# Minibinder design against a Hymenobacteraceae DUF4919 domain-containing protein

Target sequence: MKRLFFFALLLGLGLSGAFAQTISNVDLTKVYSGIADEASPFFYPPLLERYKAHDSSLTVFDYHYLYYGYTKQDGYNPYARGEGEKVAMQMVDEGKLEEARLVLLTEFEENPFNMNVIFRLGSLADMQQKPAEARQWLLKFDGLLRTILQSGDGQSEETALVVIAPQDEYPIMGVLGLETTGQGLVKNKYDVQKLKTPNEMESEKLYFNIEMPFGHMARTFTQKIVKAESRPKPVKAKKMRGTAGN

Starting binder: MLSEEEIEEIAEIRAERYAEYFIDDDDDNDGSSEAVRRAMILLFARVVILLLRELLEAARSRRRR

Predicted structure:
């Protein structure tokens, strides 16, 4: 007992540095290094440009760096509202399909990994009888789903599916044929979906790791507090409401 | 394990459910809502078929013991 404990402790010292930023099957140290290195095949600016251009040669490794590397980009906002989605869907109801497409393309430029926007663009392209474009959006949606599905098996905290936005949990459950009956935040790290049973996974729970979106929310809140305390208090102002109906 | 016919059936059922999350029946008629629903079902079913094949292949590989 005592000797095994000593050896386990010594081995732990050598390994702890290697695991500092691994989340399930996602090695964030490797991702962040690869997207920052101009000599890397995963240098983010040209890689993102290929993604936006619907490059069909992107691999599962390209998608891995794209999706998880987005958490380092200035535009990353996992809780941003898709306000353009509502406008676009109203335009679709009015038969204004191309106008809706342009609104959704603007949303895509602001968040290229918004899976709902990607799915809507693909569906809209199909409605517009543009099968080649619909296929391009379908391949993006599929690529992002596969990226998340390869990050873990969702059966435990240690093997949780890793998402960069909580909304991405729902297309995963949709593909797997799973219905949620509720969810809970565990250890400020996991969004644990309670599953309707029986189901094909024979499981009552599906684990999502939300450390990246949760950590972003916490940092954003902290920065707002620091700014408020370091500035003169603003005059109480009504929240901005756009009166320009479009 | 699953036949191609079973995969397609599963995909259709899952696609129909998923499309409902995008189409709330507020007060629309059957016209544009039905066209949107059909497009969403077709797209998501194709995604499910592709991913079911990939998922089943990965599951077989992981059971190598």
């Amino acid at each position: 007992m005592k000797r095994l404990f000593f050896f386990a402790l010594l081995l732990g010292l050598g390994l702890s540095g290697a695991f500092a930023q691994t989340i399930s099957n996602v090695d964030l140290t490797k991702v962040y290094s690869g997207i920052a290195d101009e000599a890397s095949p995963f240098f983010y600016p040209p890689l993102l440009e290929r993604y936006k251009a619907h490059d069909s040669s992107l691999t599962v490794f390209d998608y891995h760096y794209l999706y998880y590397g987005y958490t380092k980009q200035d535009g990353y906002n996992p809780y941003a509202r898709g306000e353009g989605e509502k406008v676009a869907m109203q335009m679709v109801d009015e038969g204004k399909l191309e106008e809706a497409r342009l609104v959704l393309l603007t949303e895509f430029e602001e968040n290229p990994f918004n899976m709902n926007v990607i799915f809507r663009l693909g569906s809209l392209a199909d409605m517009q009888q543009k099968p080649a474009e619909a296929r391009q959006w379908l391949l993006k949606f599929d690529g992002l789903l596969r990226t998340i599905l390869q990050s873990g098996d969702g059966q435990s905290e240690e093997t949780a599916l890793v998402v960069i936005a909580p909304q991405d949990e729902y297309p995963i459950m949709g593909v797997l044929g799973l219905e949620t009956t509720g969810q809970g935040l565990v250890k400020n790290k996991y969004d644990v979906q309670k599953l309707k049973t029986p189901n094909e996974m024979e499981s009552e729970k599906l684990y999502f790791n939300i450390e990246m979106p949760f950590g972003h929310m916490a940092r954003t809140f902290t920065q707002k507090i620091v700014k408020a305390e370091s500035r003169p208090k603003p005059v109480k102002a009504k929240k901005m409401r756009g009166t320009a109906g479009n | 394990m699953l036949s191609e016919e079973e995969i397609e059936e599963i995909a259709e059922i899952r696609a129909e459910r998923y499309a409902e999350y995008f189409i709330d029946d507020d007060d629309d008629n059957d016209g544009s809502s039905e066209a949107v629903r059909r497009a969403m079902i077709l797209l998501f079913a194709r995604v499910v078929i592709l991913l079911l094949r990939e998922l089943l292949e990965a599951a077989r590989s992981r059971r190598r013991r």

All structures and outcomes here are computed rather than measured, with each effect drawn from a comparison of predicted interfaces.

## The binder's two helices

The first trial puts leucine in place of the binder's Ala59, near the end of the second helix. Predicted binding is far weaker than for the starting design, which remains the reference, meaning the best design so far. Neither side chain makes steady contact with the target. Elsewhere, binder Tyr18 gains a contact with target Gly174 and binder Leu55 with target Gly12, so the contacts do not explain the drop.

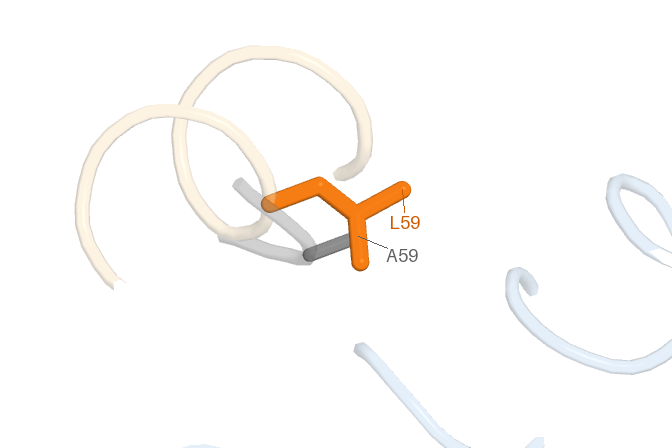
Leucine in place of Ala59, with the old binder laid onto the new pose, the old side chain gray and the new one orange; target residues, blue in these close-ups, are too distant to be drawn here. Dashes in these pictures mark polar contacts in a single prediction; the text counts only contacts that most of the models share.

Histidine in place of Tyr18, in the binder's first helix, is predicted to diminish binding greatly, and the reference stands. The tyrosine rests against the target's Phe119 and Pro171, whereas the histidine variant cannot be placed on the target with confidence. A smaller, more polar ring probably covers this nonpolar patch less well.

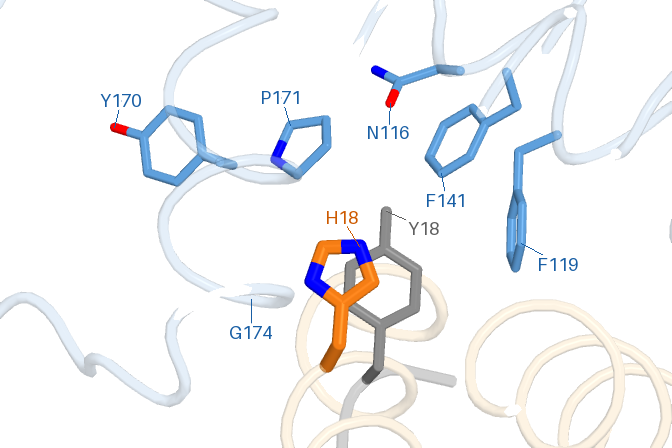
Histidine in place of Tyr18, with target Phe119, Pro171 and their neighbors.

The next trial combines alanine in place of Leu50 with proline in place of Leu55, both in the binder's second helix. The variant is far less likely to bind, by the model, and is dropped. In the reference, the backbone of Leu50 hydrogen-bonds to target Arg146, while Leu55 has no lasting contact. The variant has no reliable pose. Proline lacks the backbone hydrogen that a helix needs and may distort this one, but its effect cannot be separated from that of the alanine.

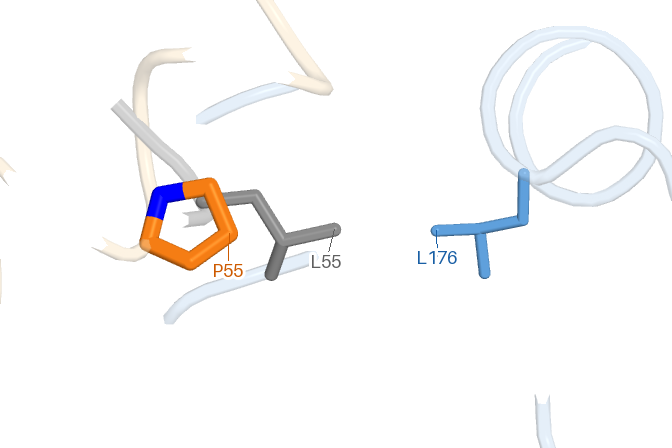
Proline in place of Leu55 near target Leu176, with the variant laid onto the earlier design's pose.

With serine in place of Ala39, earlier in the binder's second helix, predicted affinity is higher, and this design becomes the reference. The alanine lies against the target's Ser123 and Met127. The serine hydrogen-bonds to Ser123, including its backbone, and to Asp126. Binder Leu43 also comes to rest on those two residues, although binder Arg46 and Val47 lose their packing on target Leu138. A hydroxyl seems to suit this polar spot on a target helix because it adds hydrogen bonding with very little bulk.

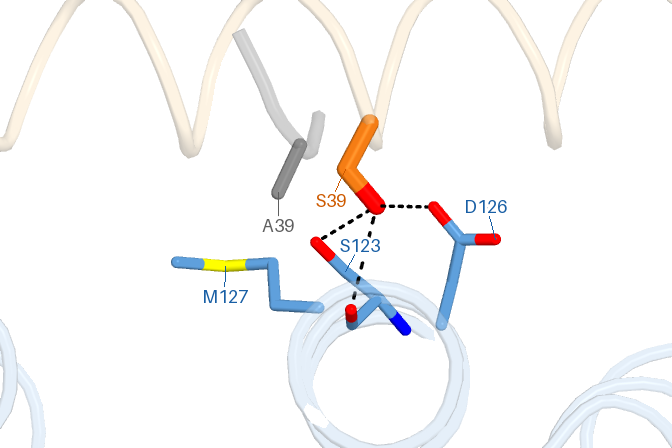
Serine in place of Ala39, with target Ser123, Asp126 and Met127.

Methionine in place of Leu2, in the binder's opening loop, comes together with lysine in place of Arg14, in its first helix. Predicted binding is much weaker, so neither is kept. Leu2 touches target Phe6. Arg14 hydrogen-bonds to the backbone of target Val175, lies along Leu176 and Gly177, and forms a salt bridge with Glu200. The variant's position on the target is uncertain. Lysine keeps the charge but lacks arginine's flat, hydrogen-bonding guanidinium group, a plausible cause of the loss, though the methionine may contribute.

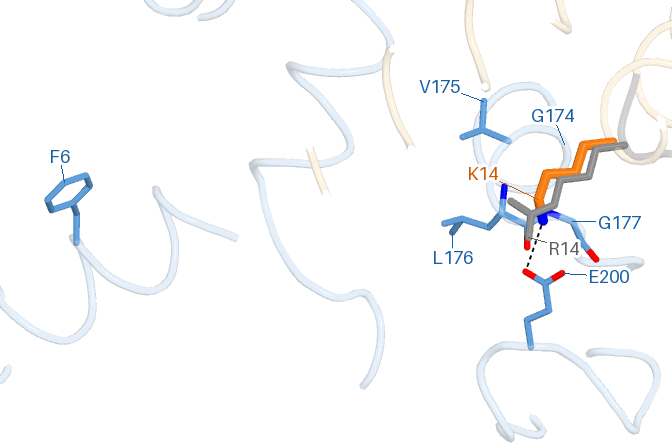
Lysine in place of Arg14, with target residues including Val175, Leu176, Gly177 and Glu200.

Glutamine in place of Arg46, midway along the binder's second helix, is predicted to boost binding and is carried forward. The arginine only grazes target Leu138, while the glutamine packs against it. The binder shifts on the target, and its Val47 regains contact with Leu138. A shorter, uncharged side chain may settle more easily beside this hydrophobic residue.

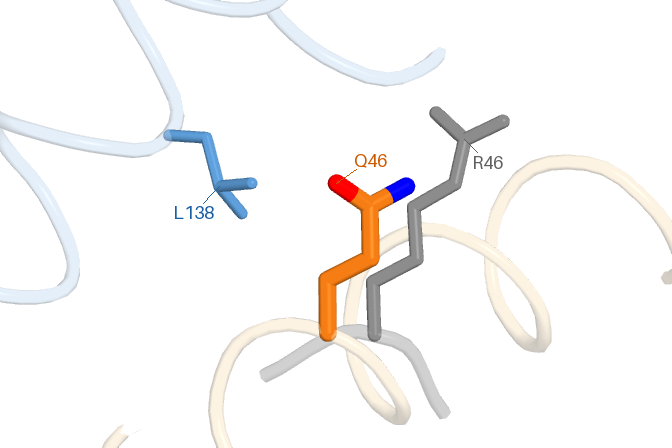
Glutamine in place of Arg46, beside target Leu138.

## The first helix and the connecting loop

Asparagine in place of Asp26, at the end of the binder's first helix, makes the design more likely to bind, by the model. It becomes the reference, now carrying Asn26, Ser39 and Gln46. The aspartate has no steady partner, and the asparagine merely brushes target Asn116 and Arg120. The pose moves, however, and the binder's loop gains contacts: Asp27 meets target Met89, and Asn29 hydrogen-bonds to target Asp93. Removing a charge from this aspartate-rich stretch may help the loop approach, which would make the benefit mostly indirect.

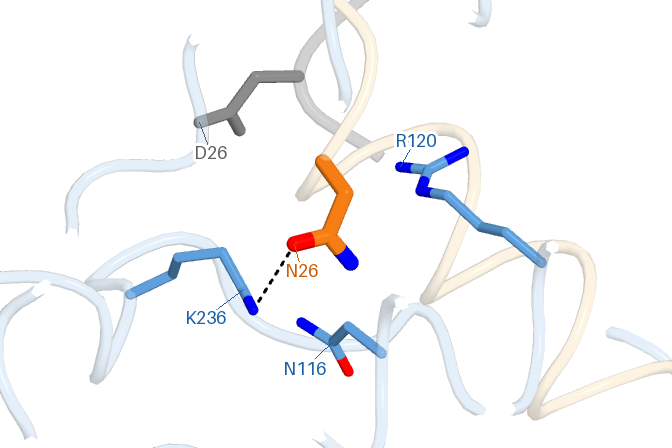
Asparagine in place of Asp26, with target Asn116, Arg120 and Lys236 and the old binder laid onto the new pose.

Two substitutions follow together: isoleucine in place of Phe22, in the binder's first helix, and isoleucine in place of Glu54, in its second. Predicted affinity is lower, and the reference is unchanged. Phe22 spans the target's Asn116, Phe119 and Arg120, while Ile22 no longer reaches Asn116. Ile54 still touches target Arg146 but cannot form the glutamate's salt bridge with it. As the binder shifts, its Leu2 and Leu50 gain packing on target Phe6 and Asp142, but the loop contacts with Met89 and Asp93 go, as does the packing of binder Ser39 on target Ser123. Either the lost ring or the lost charge could be responsible.

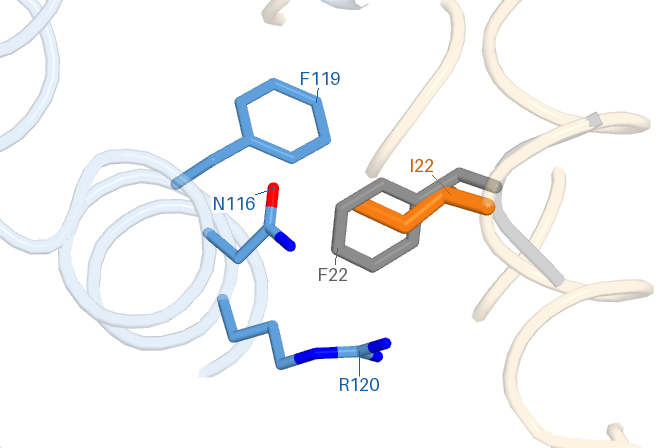
Isoleucine in place of Phe22, with target Asn116, Phe119 and Arg120.

Leucine in place of Tyr18 is paired with tryptophan in place of Asp28, a residue of the binder's loop. The design is much less likely to bind, by the model, and is set aside. In the reference, Tyr18 covers target Phe119 and Pro171, and Asp28 forms a salt bridge with target Lys86. No dependable pose emerges for the variant. Together with the histidine trial, this suggests that position 18 needs a large aromatic ring, although replacing the aspartate could also account for the result.

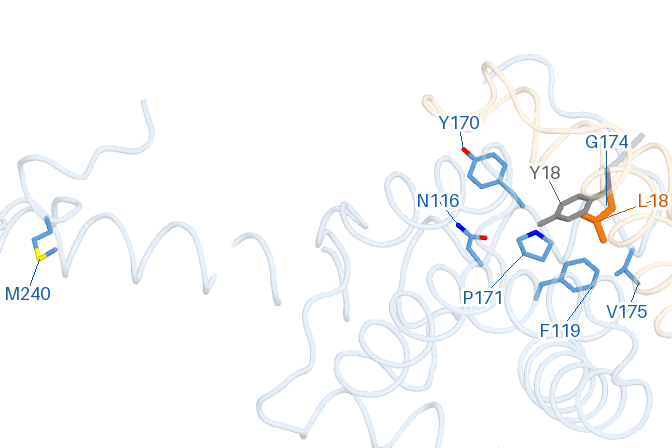
Leucine in place of Tyr18, with target residues including Phe119, Tyr170 and Pro171.

Asparagine in place of Phe22 and methionine in place of Asn26, both in the binder's first helix, are together predicted to diminish binding. The reference keeps both of its residues. The phenylalanine's packing on target Asn116, Phe119 and Arg120 gives way to a backbone hydrogen bond with Arg120, and Met26 loses the asparagine's faint contacts. In the shifted pose, binder Leu43 gains target Asp126, but binder Asp27 leaves target Met89 and binder Glu54 no longer packs on target Arg146. Both variants lacking Phe22 fare worse, which points to the ring's value without isolating it.

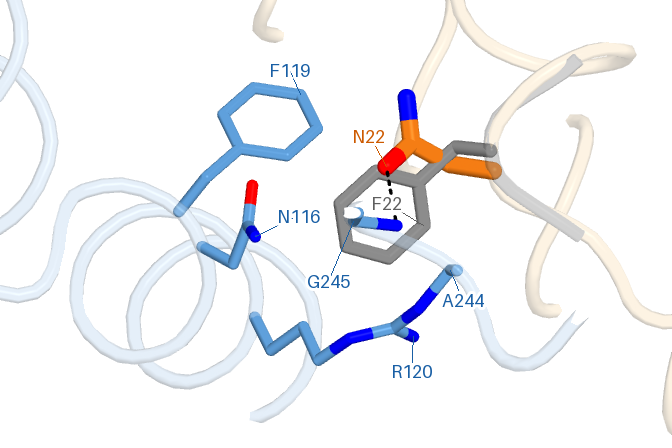
Asparagine in place of Phe22, with target residues including Asn116, Phe119 and Arg120.

For tyrosine in place of Glu20, also in the binder's first helix, predicted binding is weaker, and the substitution is not kept. Neither residue engages the target steadily. The losses appear nearby, where binder Tyr21 parts from target Tyr170 and binder Asp27 from target Met89. The added ring thus finds no partner and may unsettle its neighbors.

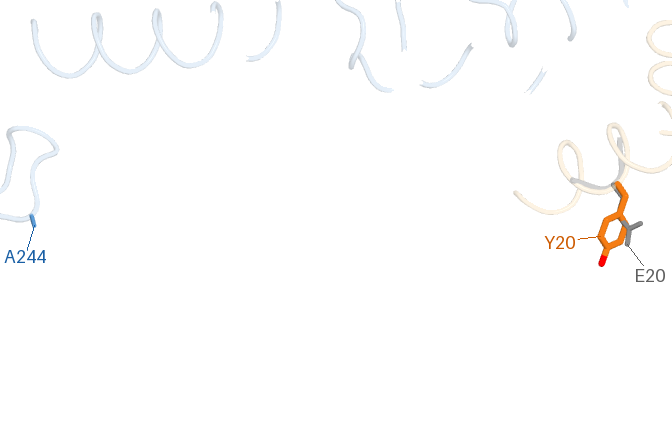
Tyrosine in place of Glu20, near target Ala244.

## The second helix and the loop leading into it

Lysine in place of the binder's Ser39 leaves predicted affinity far lower, so the serine stays. Serine fits closely against target Ser123 and Asp126 and hydrogen-bonds to both, whereas the lysine variant has no trustworthy pose. Lysine could in principle pair with Asp126, but it is probably too long for a site that accommodates alanine and serine.

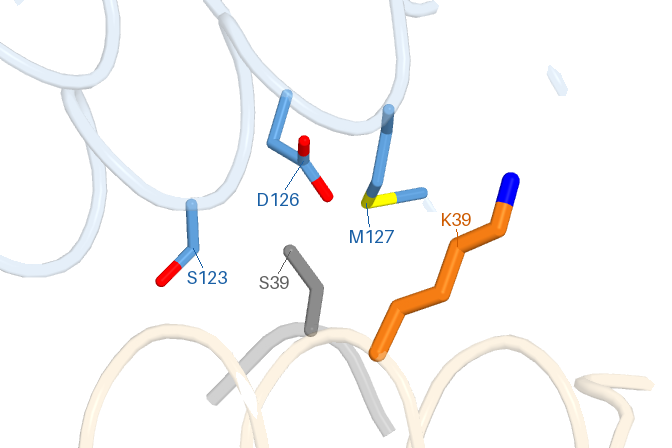
Lysine in place of Ser39, with target Ser123, Asp126 and Met127.

With arginine in place of Leu51, in the binder's second helix, predicted binding is about the same, and the reference is retained. The leucine nestles against target Leu149 and Val175. The arginine keeps Val175 and forms a salt bridge with target Asp142, but it also lies against Arg146, bringing like charges close. The pose shifts, and the backbone hydrogen bond from binder Leu50 to Arg146 disappears. The gains and costs appear to cancel.

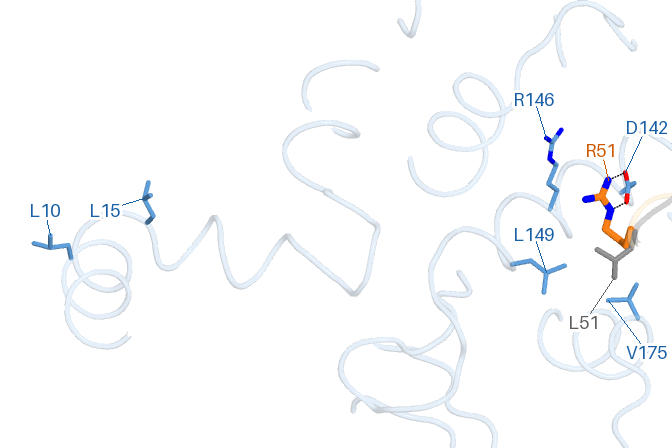
Arginine in place of Leu51, with target residues including Asp142, Arg146, Leu149 and Val175.

Valine in place of Asp25, in the binder's first helix, comes with methionine in place of Leu56, in its second. Predicted binding is stronger, and the design with both becomes the reference. Position 25 has no steady contact before or after. Met56 reaches target Phe5, where the leucine had no regular partner, while binder Ser39 loses its hydrogen bonds to target Ser123. Flexible methionine may suit the aromatic Phe5, and removing another aspartate may also help, but neither is tested alone.

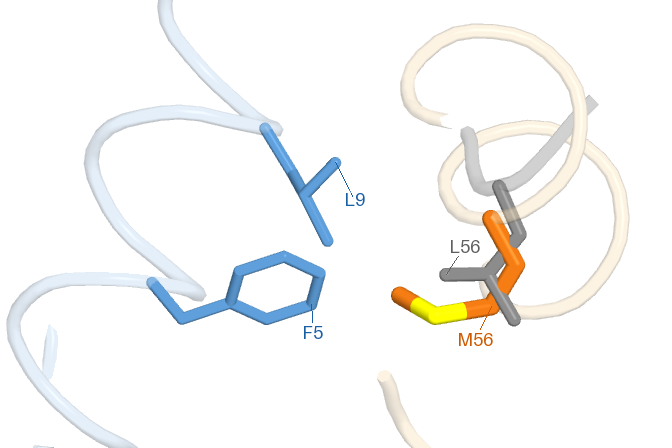
Methionine in place of Leu56, with target Phe5 and Leu9.

Asparagine in place of Gly31, in the binder's connecting loop, leaves predicted affinity essentially unchanged and is not adopted. The glycine just skims target Asp93, and the asparagine makes no steady contact. This position seems to contribute little to the interface.

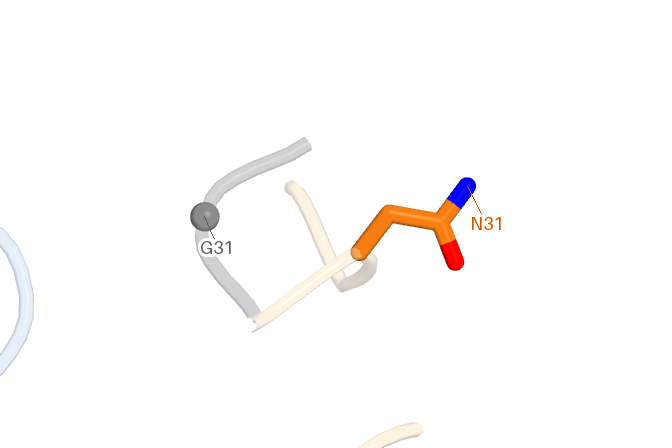
Asparagine in place of Gly31, with the old binder laid onto the new pose and no target residue near enough to be drawn.

## The whole interface

The best design carries Val25, Asn26, Ser39, Gln46 and Met56. Its interface is modelled with confidence, and its predicted binding is far stronger than that of the starting design.

Final binder: MLSEEEIEEIAEIRAERYAEYFIDVNDDNDGSSEAVRRSMILLFAQVVILLLRELMEAARSRRRR

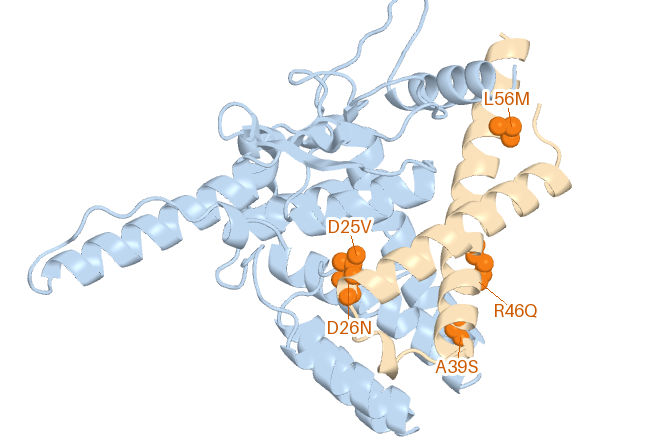
The final complex, with the target pale blue, the binder pale orange and the side chains that differ from the start as orange spheres.

The predictions favor a binder that covers the target's hydrophobic helical surface. Binder Met40, Leu43, Phe44, Val47, Val48 and Leu51 lie across target Phe119, Leu138, Phe141, Leu149 and Val175, though of these binder residues only Leu51 is varied. Beside them, Tyr18 and Phe22 present large aromatic rings around target Phe119, with the clearer evidence for Tyr18. Farther along, binder Leu55, Met56 and Ala59 meet target Phe5 and Leu9.

Around this core, the predictions favor a small hydroxyl side chain at binder position 39, facing target Asp126, and neutral amides at positions 26 and 46, the latter against target Leu138. They also support keeping binder Arg14 against the backbone of target Val175 and binder Glu54 paired with target Arg146, although both are changed only alongside another substitution. They disfavor a smaller side chain at position 18, a long one at 39, added bulk at 20 or 59 and, less certainly, proline within the second helix. A new salt bridge from position 51 brings no predicted gain when it also sets a positive charge beside target Arg146.